# Side chains at the interface between a minibinder and RelE

The target was the bacterial addiction module toxin RelE: MEFKILLGEPDVSNYWSALDKKYDAGTLAGKEKSLFKKILKASNLLATNPRSKSLSTHEIKVLSNKYGFKVFQSYLENKVPSAGRMFWAYGPDKEQITILAIEPHPDMKTKAYARVKLSKFAASKKKK

The starting design was a 73-residue minibinder with three helices: QKETSWERFFENGDLSLEDGLAVALRAYQAELERIARKAEETGDLARAREDAEFYREIFLEVLPAIFEWAASQ

The site on RelE included a helical surface where Y23, F36, L40 and L45 lay among the lysines K33, K37 and K41. It continued through T48 into the N49 to S52 loop, and also took in the N-terminal M1, E2 and F3, along with Y90, K94 and E95.

All structures and outcomes here were computed, and none was measured. Each variant was compared with its parent, the best design up to that point.

## Helix 3 and the middle of helix 2

The first variant changed R to E at position 47 and F to I at position 54, both in binder helix 3. It was predicted to bind more weakly than the parent. Neither it nor the starting design could be placed reliably on RelE, so contacts could not say whether the reversed charge or the lost ring mattered.

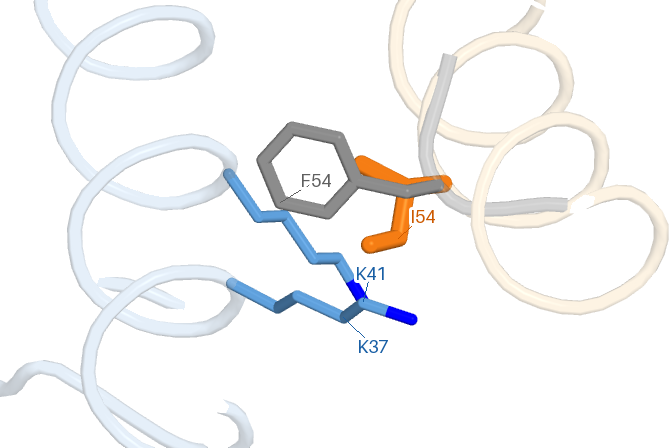
F to I at position 54 near target K37 and K41, with the parent overlaid on the variant's pose (old side chain gray, new one orange, target residues blue). These views use one predicted model apiece and draw its polar contacts as dashes; the text follows the consensus of the predictions, so the two can differ.

Changing Y to L at position 55 and E to Q at position 57 produced weaker predicted binding. Helix 3 gave up an aromatic ring and a negative charge. Losing an acid could plausibly hurt against a lysine-rich surface, but there was no dependable pose to support that reading.

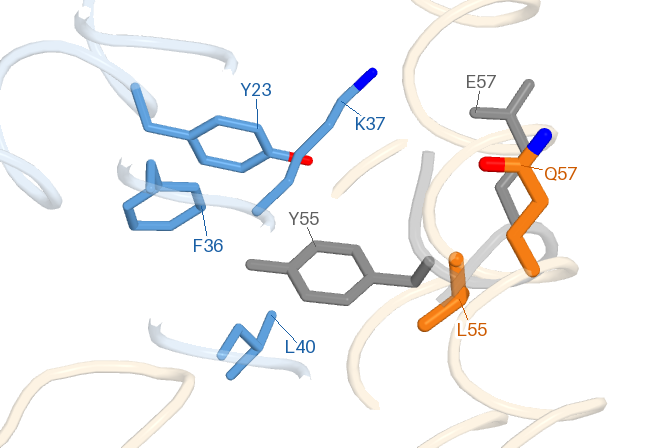
Y to L at position 55 and E to Q at position 57, with target Y23, F36, K37 and L40.

With V to Y at position 23 and R to K at position 34, modelled engagement remained about steady. These helix 2 substitutions enlarged a small hydrophobic side chain and exchanged one positive residue for another. The binder's placement stayed uncertain, and neither was kept.

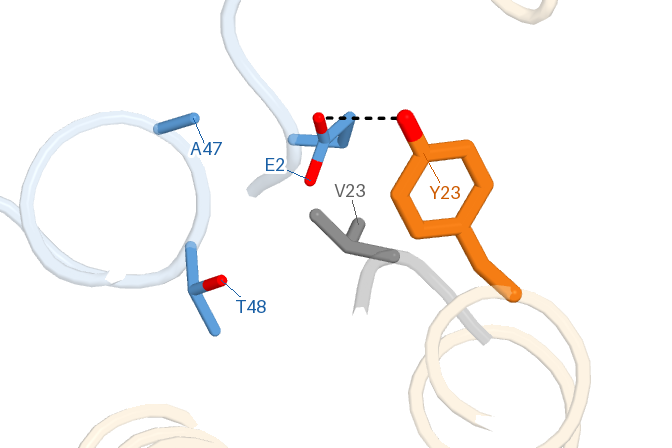
V to Y at position 23, with target E2, A47 and T48.

Another variant combined V to K at position 23 with A to M at position 65, and was predicted to bind less tightly than the parent. It added a charge to helix 2 and a longer nonpolar side chain to helix 3. No reliable contacts were available to explain the decline.

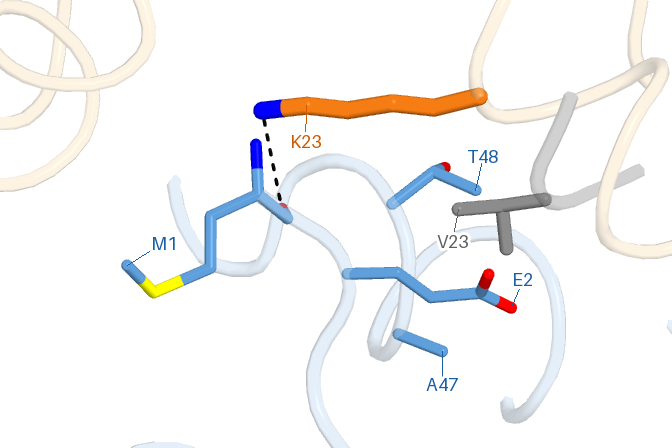
V to K at position 23, with target M1, E2, A47 and T48.

## The first loop and the helices around it

Substituting D to A at position 14 left predicted binding essentially unaltered. Removing this carboxylate from the loop between binder helices 1 and 2 did not resolve how the binder sat, and D14 was retained.

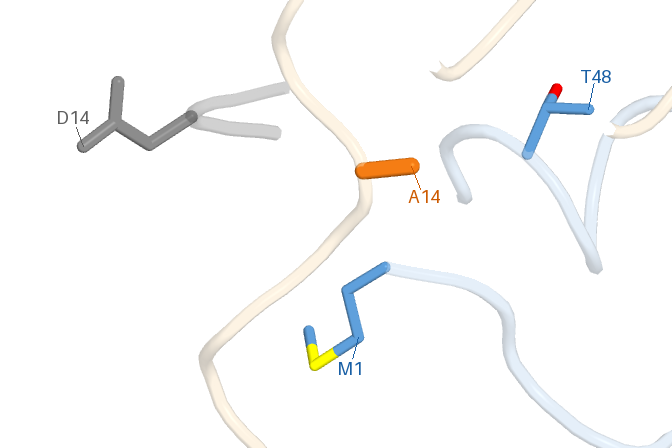
D to A at position 14 near target M1 and T48, with the parent overlaid on the variant's pose.

For V to I at position 23, made alone, computed engagement also held roughly level. Isoleucine preserved valine's branched, nonpolar character and added one carbon. The pose remained undefined, and the starting design stayed the parent.

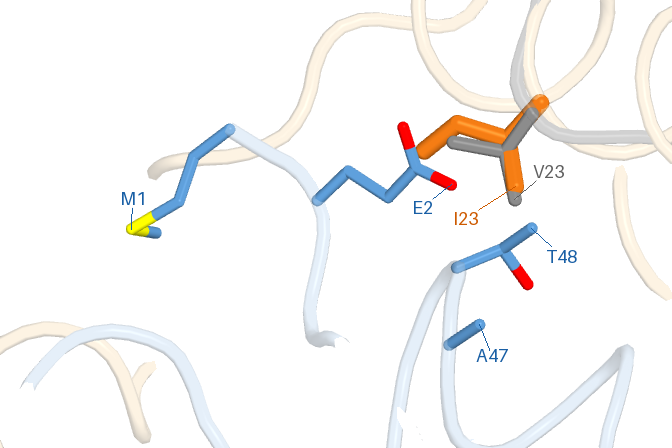
V to I at position 23, with target M1, E2, A47 and T48.

Next came E to K at position 11, E to L at position 61 and V to N at position 62. This variant was expected to bind more weakly than the parent. The substitutions in helices 1 and 3 made the binder less negative and turned a hydrophobic position polar. Either could have been costly, but the geometry was too uncertain to tell.

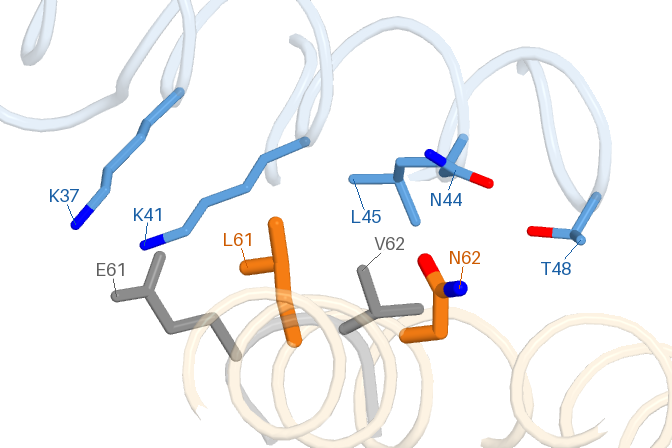
E to L at position 61 and V to N at position 62, with target K37, K41, N44, L45 and T48.

What F to W at position 10 and E to K at position 57 produced was weaker modelled binding. Helix 1 received a bulkier ring, while an acid in helix 3 became a base. Repulsion from RelE's lysines was one possible cause, though no trustworthy pose showed it.

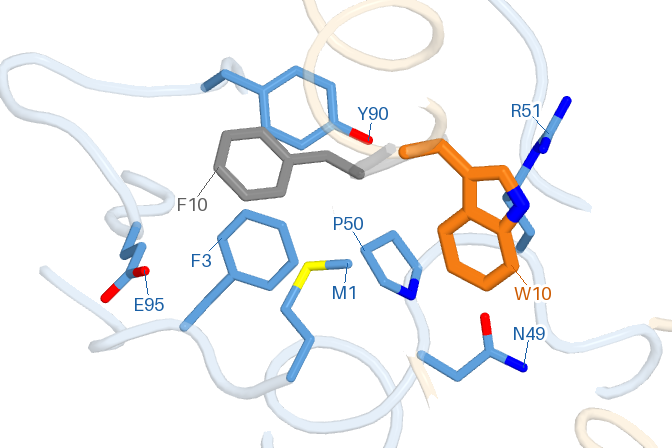
F to W at position 10, with target residues including M1, F3, P50 and Y90.

With L to Y at position 15, predicted engagement strengthened. The binder now had a credible pose, in which the new loop residue Y15 rested against target N49. A flat ring can lie along an amide and may have helped seat the loop. Since this substitution came alone, the gain could be assigned to it, and the variant became the parent.

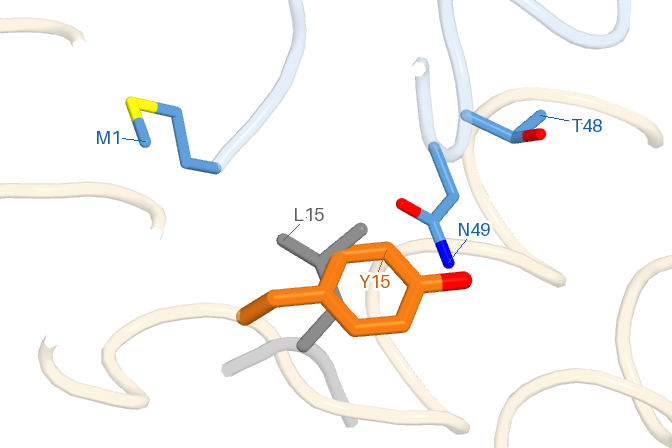
L to Y at position 15, with target M1, T48 and N49.

## Helix 1 near K94, and helix 3 along the helical surface

The variant with W to Y at position 6 was predicted to bind about as strongly as its new parent. In helix 1, W6 had leaned on target K94. Tyrosine kept that contact, added packing against target D93 and hydrogen-bonded to the D93 backbone. The extra interactions brought no clear benefit, so W6 stayed.

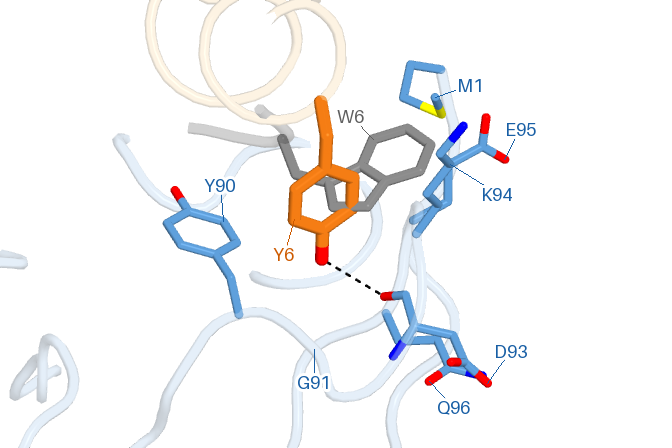
W to Y at position 6, with target residues including Y90, D93, K94 and E95.

Combining D to Y at position 51, E to Q at position 57 and E to Q at position 68 produced far weaker predicted binding. All three helix 3 acids had had partners on RelE. D51 had packed against and hydrogen-bonded to Y23, E57 had formed a salt bridge with K37, and E68 had hydrogen-bonded to S54. The variant lost its defined pose. Glutamine cannot form a salt bridge and tyrosine is much larger than aspartate, but the individual costs could not be separated.

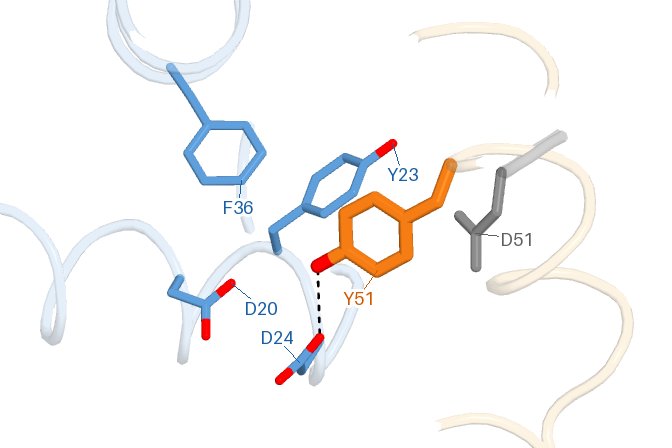
D to Y at position 51, with target D20, Y23, D24 and F36.

After I to E at position 58, modelled engagement fell sharply. Binder I58 had nestled against target K37, L40 and K41, whereas the variant could no longer be placed with confidence. Two nearby lysines might seem to invite an acid, but lysine also has a long hydrocarbon stem. Those stems and L40 probably formed a greasy patch that suited isoleucine and penalized a charge.

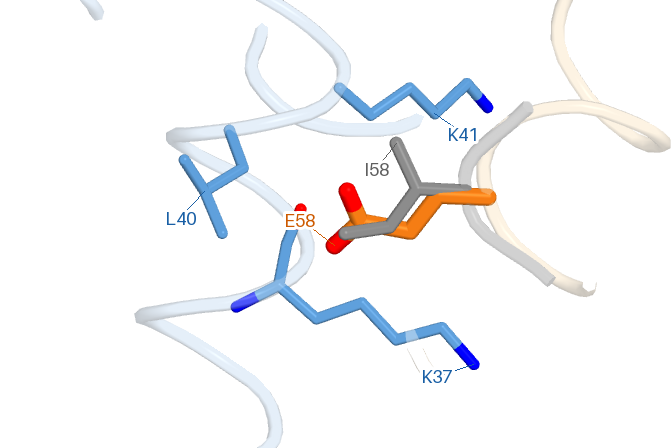
I to E at position 58 near target K37, L40 and K41, with the variant overlaid on the parent's pose.

A variant carrying Q to H at position 1, E to Y at position 57 and V to G at position 62 was predicted to bind far more weakly. Binder Q1 had made no consistent contact, but E57 had paired with target K37, and V62 had sat against target K41, N44 and L45. No reliable pose remained. The lost charge pair, the missing valine side chain and glycine's tendency to loosen helices were all plausible contributors.

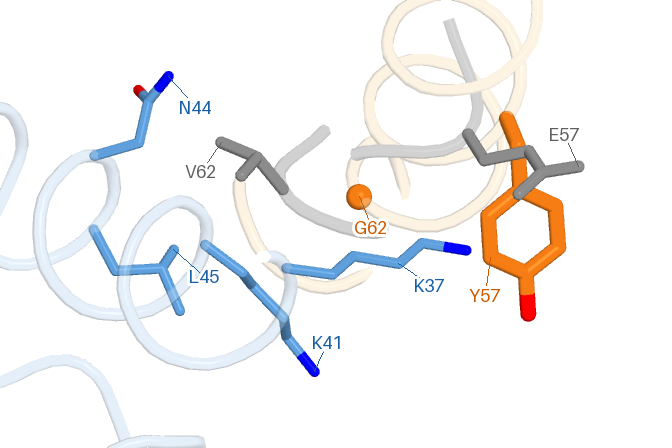
V to G at position 62 and E to Y at position 57 near target K37, K41, N44 and L45, with the variant overlaid on the parent's pose.

Together, F to H at position 9, D to A at position 19 and V to E at position 62 gave weaker computed binding. The parent had held target M1 through packing from F9 and a hydrogen bond from D19 to its backbone. The variant altered both residues, put a charge where V62 had met target L45, and had no settled placement. Any of the three could have contributed.

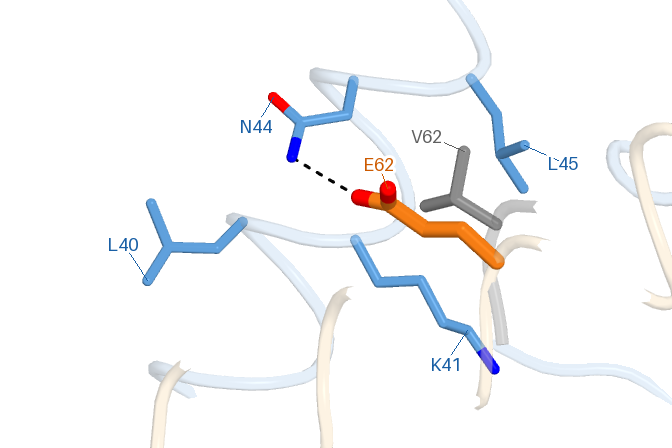
V to E at position 62, with target L40, K41, N44 and L45.

With W to R at position 6 and E to N at position 68, expected engagement stayed about the same. Position 6 moved its packing from target K94 to Y90. Position 68 traded its hydrogen bond to target S54 for packing and a backbone-to-backbone hydrogen bond with K53, while binder A65 gained a backbone hydrogen bond to target S52. The new contacts may simply have offset the old, and the parent was retained.

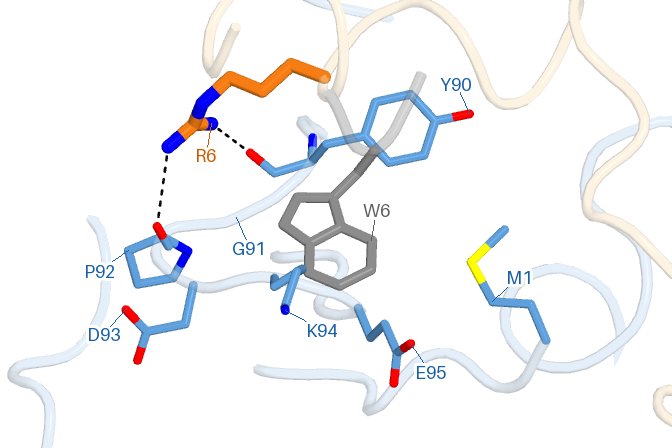
W to R at position 6, with target residues including M1, Y90, D93 and K94.

The pairing of T to F at position 4 with V to L at position 62 was predicted to bind much more weakly than the parent. T4, in the binder's N-terminal loop, had had no lasting contact, while V62 had fitted against target K41, N44 and L45. The variant's pose became uncertain. Leucine's longer, differently branched side chain may have fitted poorly, although the added phenylalanine could not be ruled out.

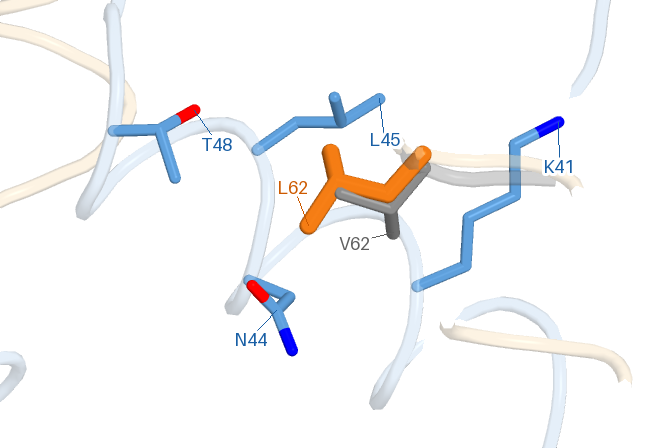
V to L at position 62 near target K41, N44, L45 and T48, with the variant overlaid on the parent's pose.

## Helix 2 across N44 to N49

Changing G to Q at position 20 and V to I at position 23 produced far tighter predicted binding. Binder G20 had only grazed target T48, whereas Q20 packed against T48 and N49 and hydrogen-bonded to N49. I23 kept valine's contacts with target E2 and T48 but not A47. Elsewhere, binder D19 lost its hydrogen bond to target M1, and V62 lost contact with target K41.

Glutamine probably filled a gap and may also have steadied the helix. The isoleucine had been neutral alone, but in a different parent, so the gain belonged to the pair. Both were carried forward alongside Y15.

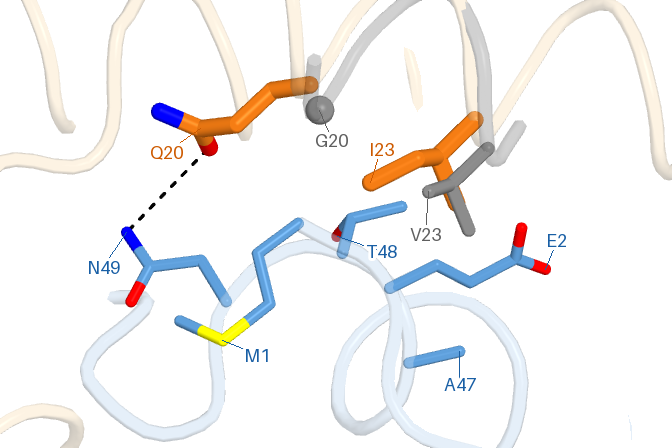
G to Q at position 20 and V to I at position 23, with target M1, E2, A47, T48 and N49.

For A to N at position 27, modelled engagement was little changed. Alanine had just brushed target N44, and asparagine made only glancing contact with E2 and N44, suggesting a peripheral position. A salt bridge also appeared between binder E11 and target K70, without an overall gain. The substitution was not kept.

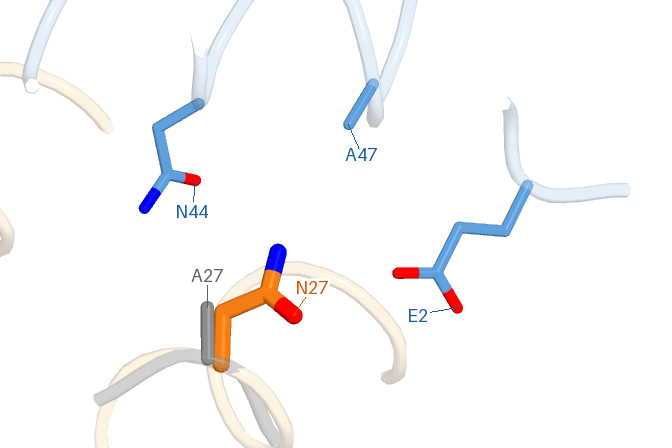
A to N at position 27, with target E2, N44 and A47.

## Helix 1 and the loop at RelE's N-terminus

A variant with W to Y at position 6, F to I at position 10 and Y to F at position 15 was predicted to bind more strongly than the parent. W6 had lain against target Y90, D93 and K94, whereas Y6 touched M1, F3, K94 and E95 and hydrogen-bonded to the E95 backbone. I10 kept the contacts with target F3 and Y90 and added M1. F15 held on to target N49 and P50 while exchanging R51 for F3. Binder Y55, meanwhile, lost its contact with target Y23.

All three new side chains met target F3, suggesting a better-fitting hydrophobic cluster. None could be credited individually, and tyrosine at position 6 had made little difference alone in an earlier parent. All three were kept.

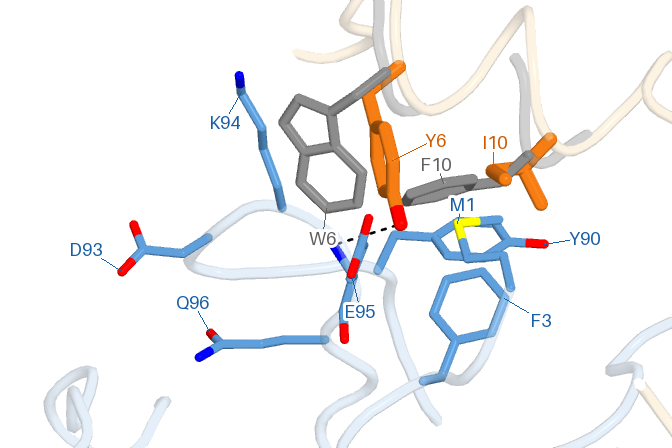
W to Y at position 6 and F to I at position 10, with target residues including M1, F3, Y90, K94 and E95.

## The whole interface

The best design overall was: QKETSYERFIENGDFSLEDQLAIALRAYQAELERIARKAEETGDLARAREDAEFYREIFLEVLPAIFEWAASQ

It differed from the start by Y6, I10, F15, Q20 and I23. It was predicted to bind far better than the starting design, with a confidently modelled interface.

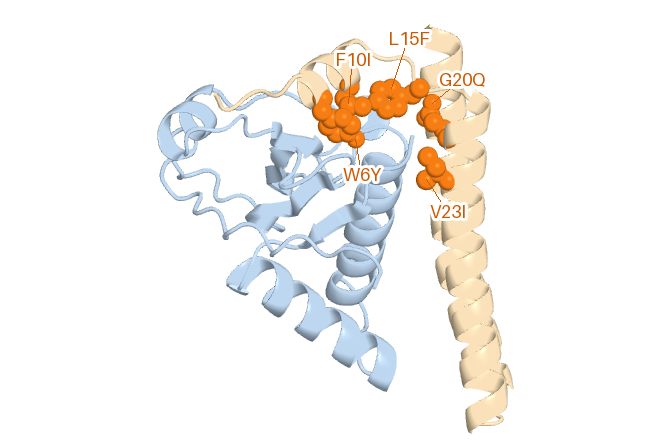
The final complex, with RelE pale blue, the binder pale orange and the side chains that differ from the start as orange spheres.

Around RelE's N-terminus, the predictions favored a hydrophobic cluster of binder Y6, I10 and F15 on target F3, with Y6 also reaching the target backbone at E95. An aromatic ring at position 15, against target N49, was the only gain traced to a single substitution. On helix 2, they favored glutamine at position 20 together with isoleucine at position 23, covering target T48 and N49. In the final model, binder D19 again hydrogen-bonded to target M1, while binder R26 and E11 formed salt bridges with target E2 and K70, respectively.

Along RelE's helical surface, the predictions favored leaving helix 3 as it began. Binder F54, Y55, I58 and V62 supplied packing across target F36, L40, L45 and the neighboring lysines, flanked by D51 on target Y23 and E57 on target K37. The clearest thing to avoid was an acid at position 58. Every variant that replaced E57 or V62 also fared worse, though always with other substitutions present. The modelled preference was therefore for an acid at position 57 to meet lysine's charged tip, and for compact, branched hydrophobic side chains at positions 58 and 62 to cover the nonpolar surface beside it.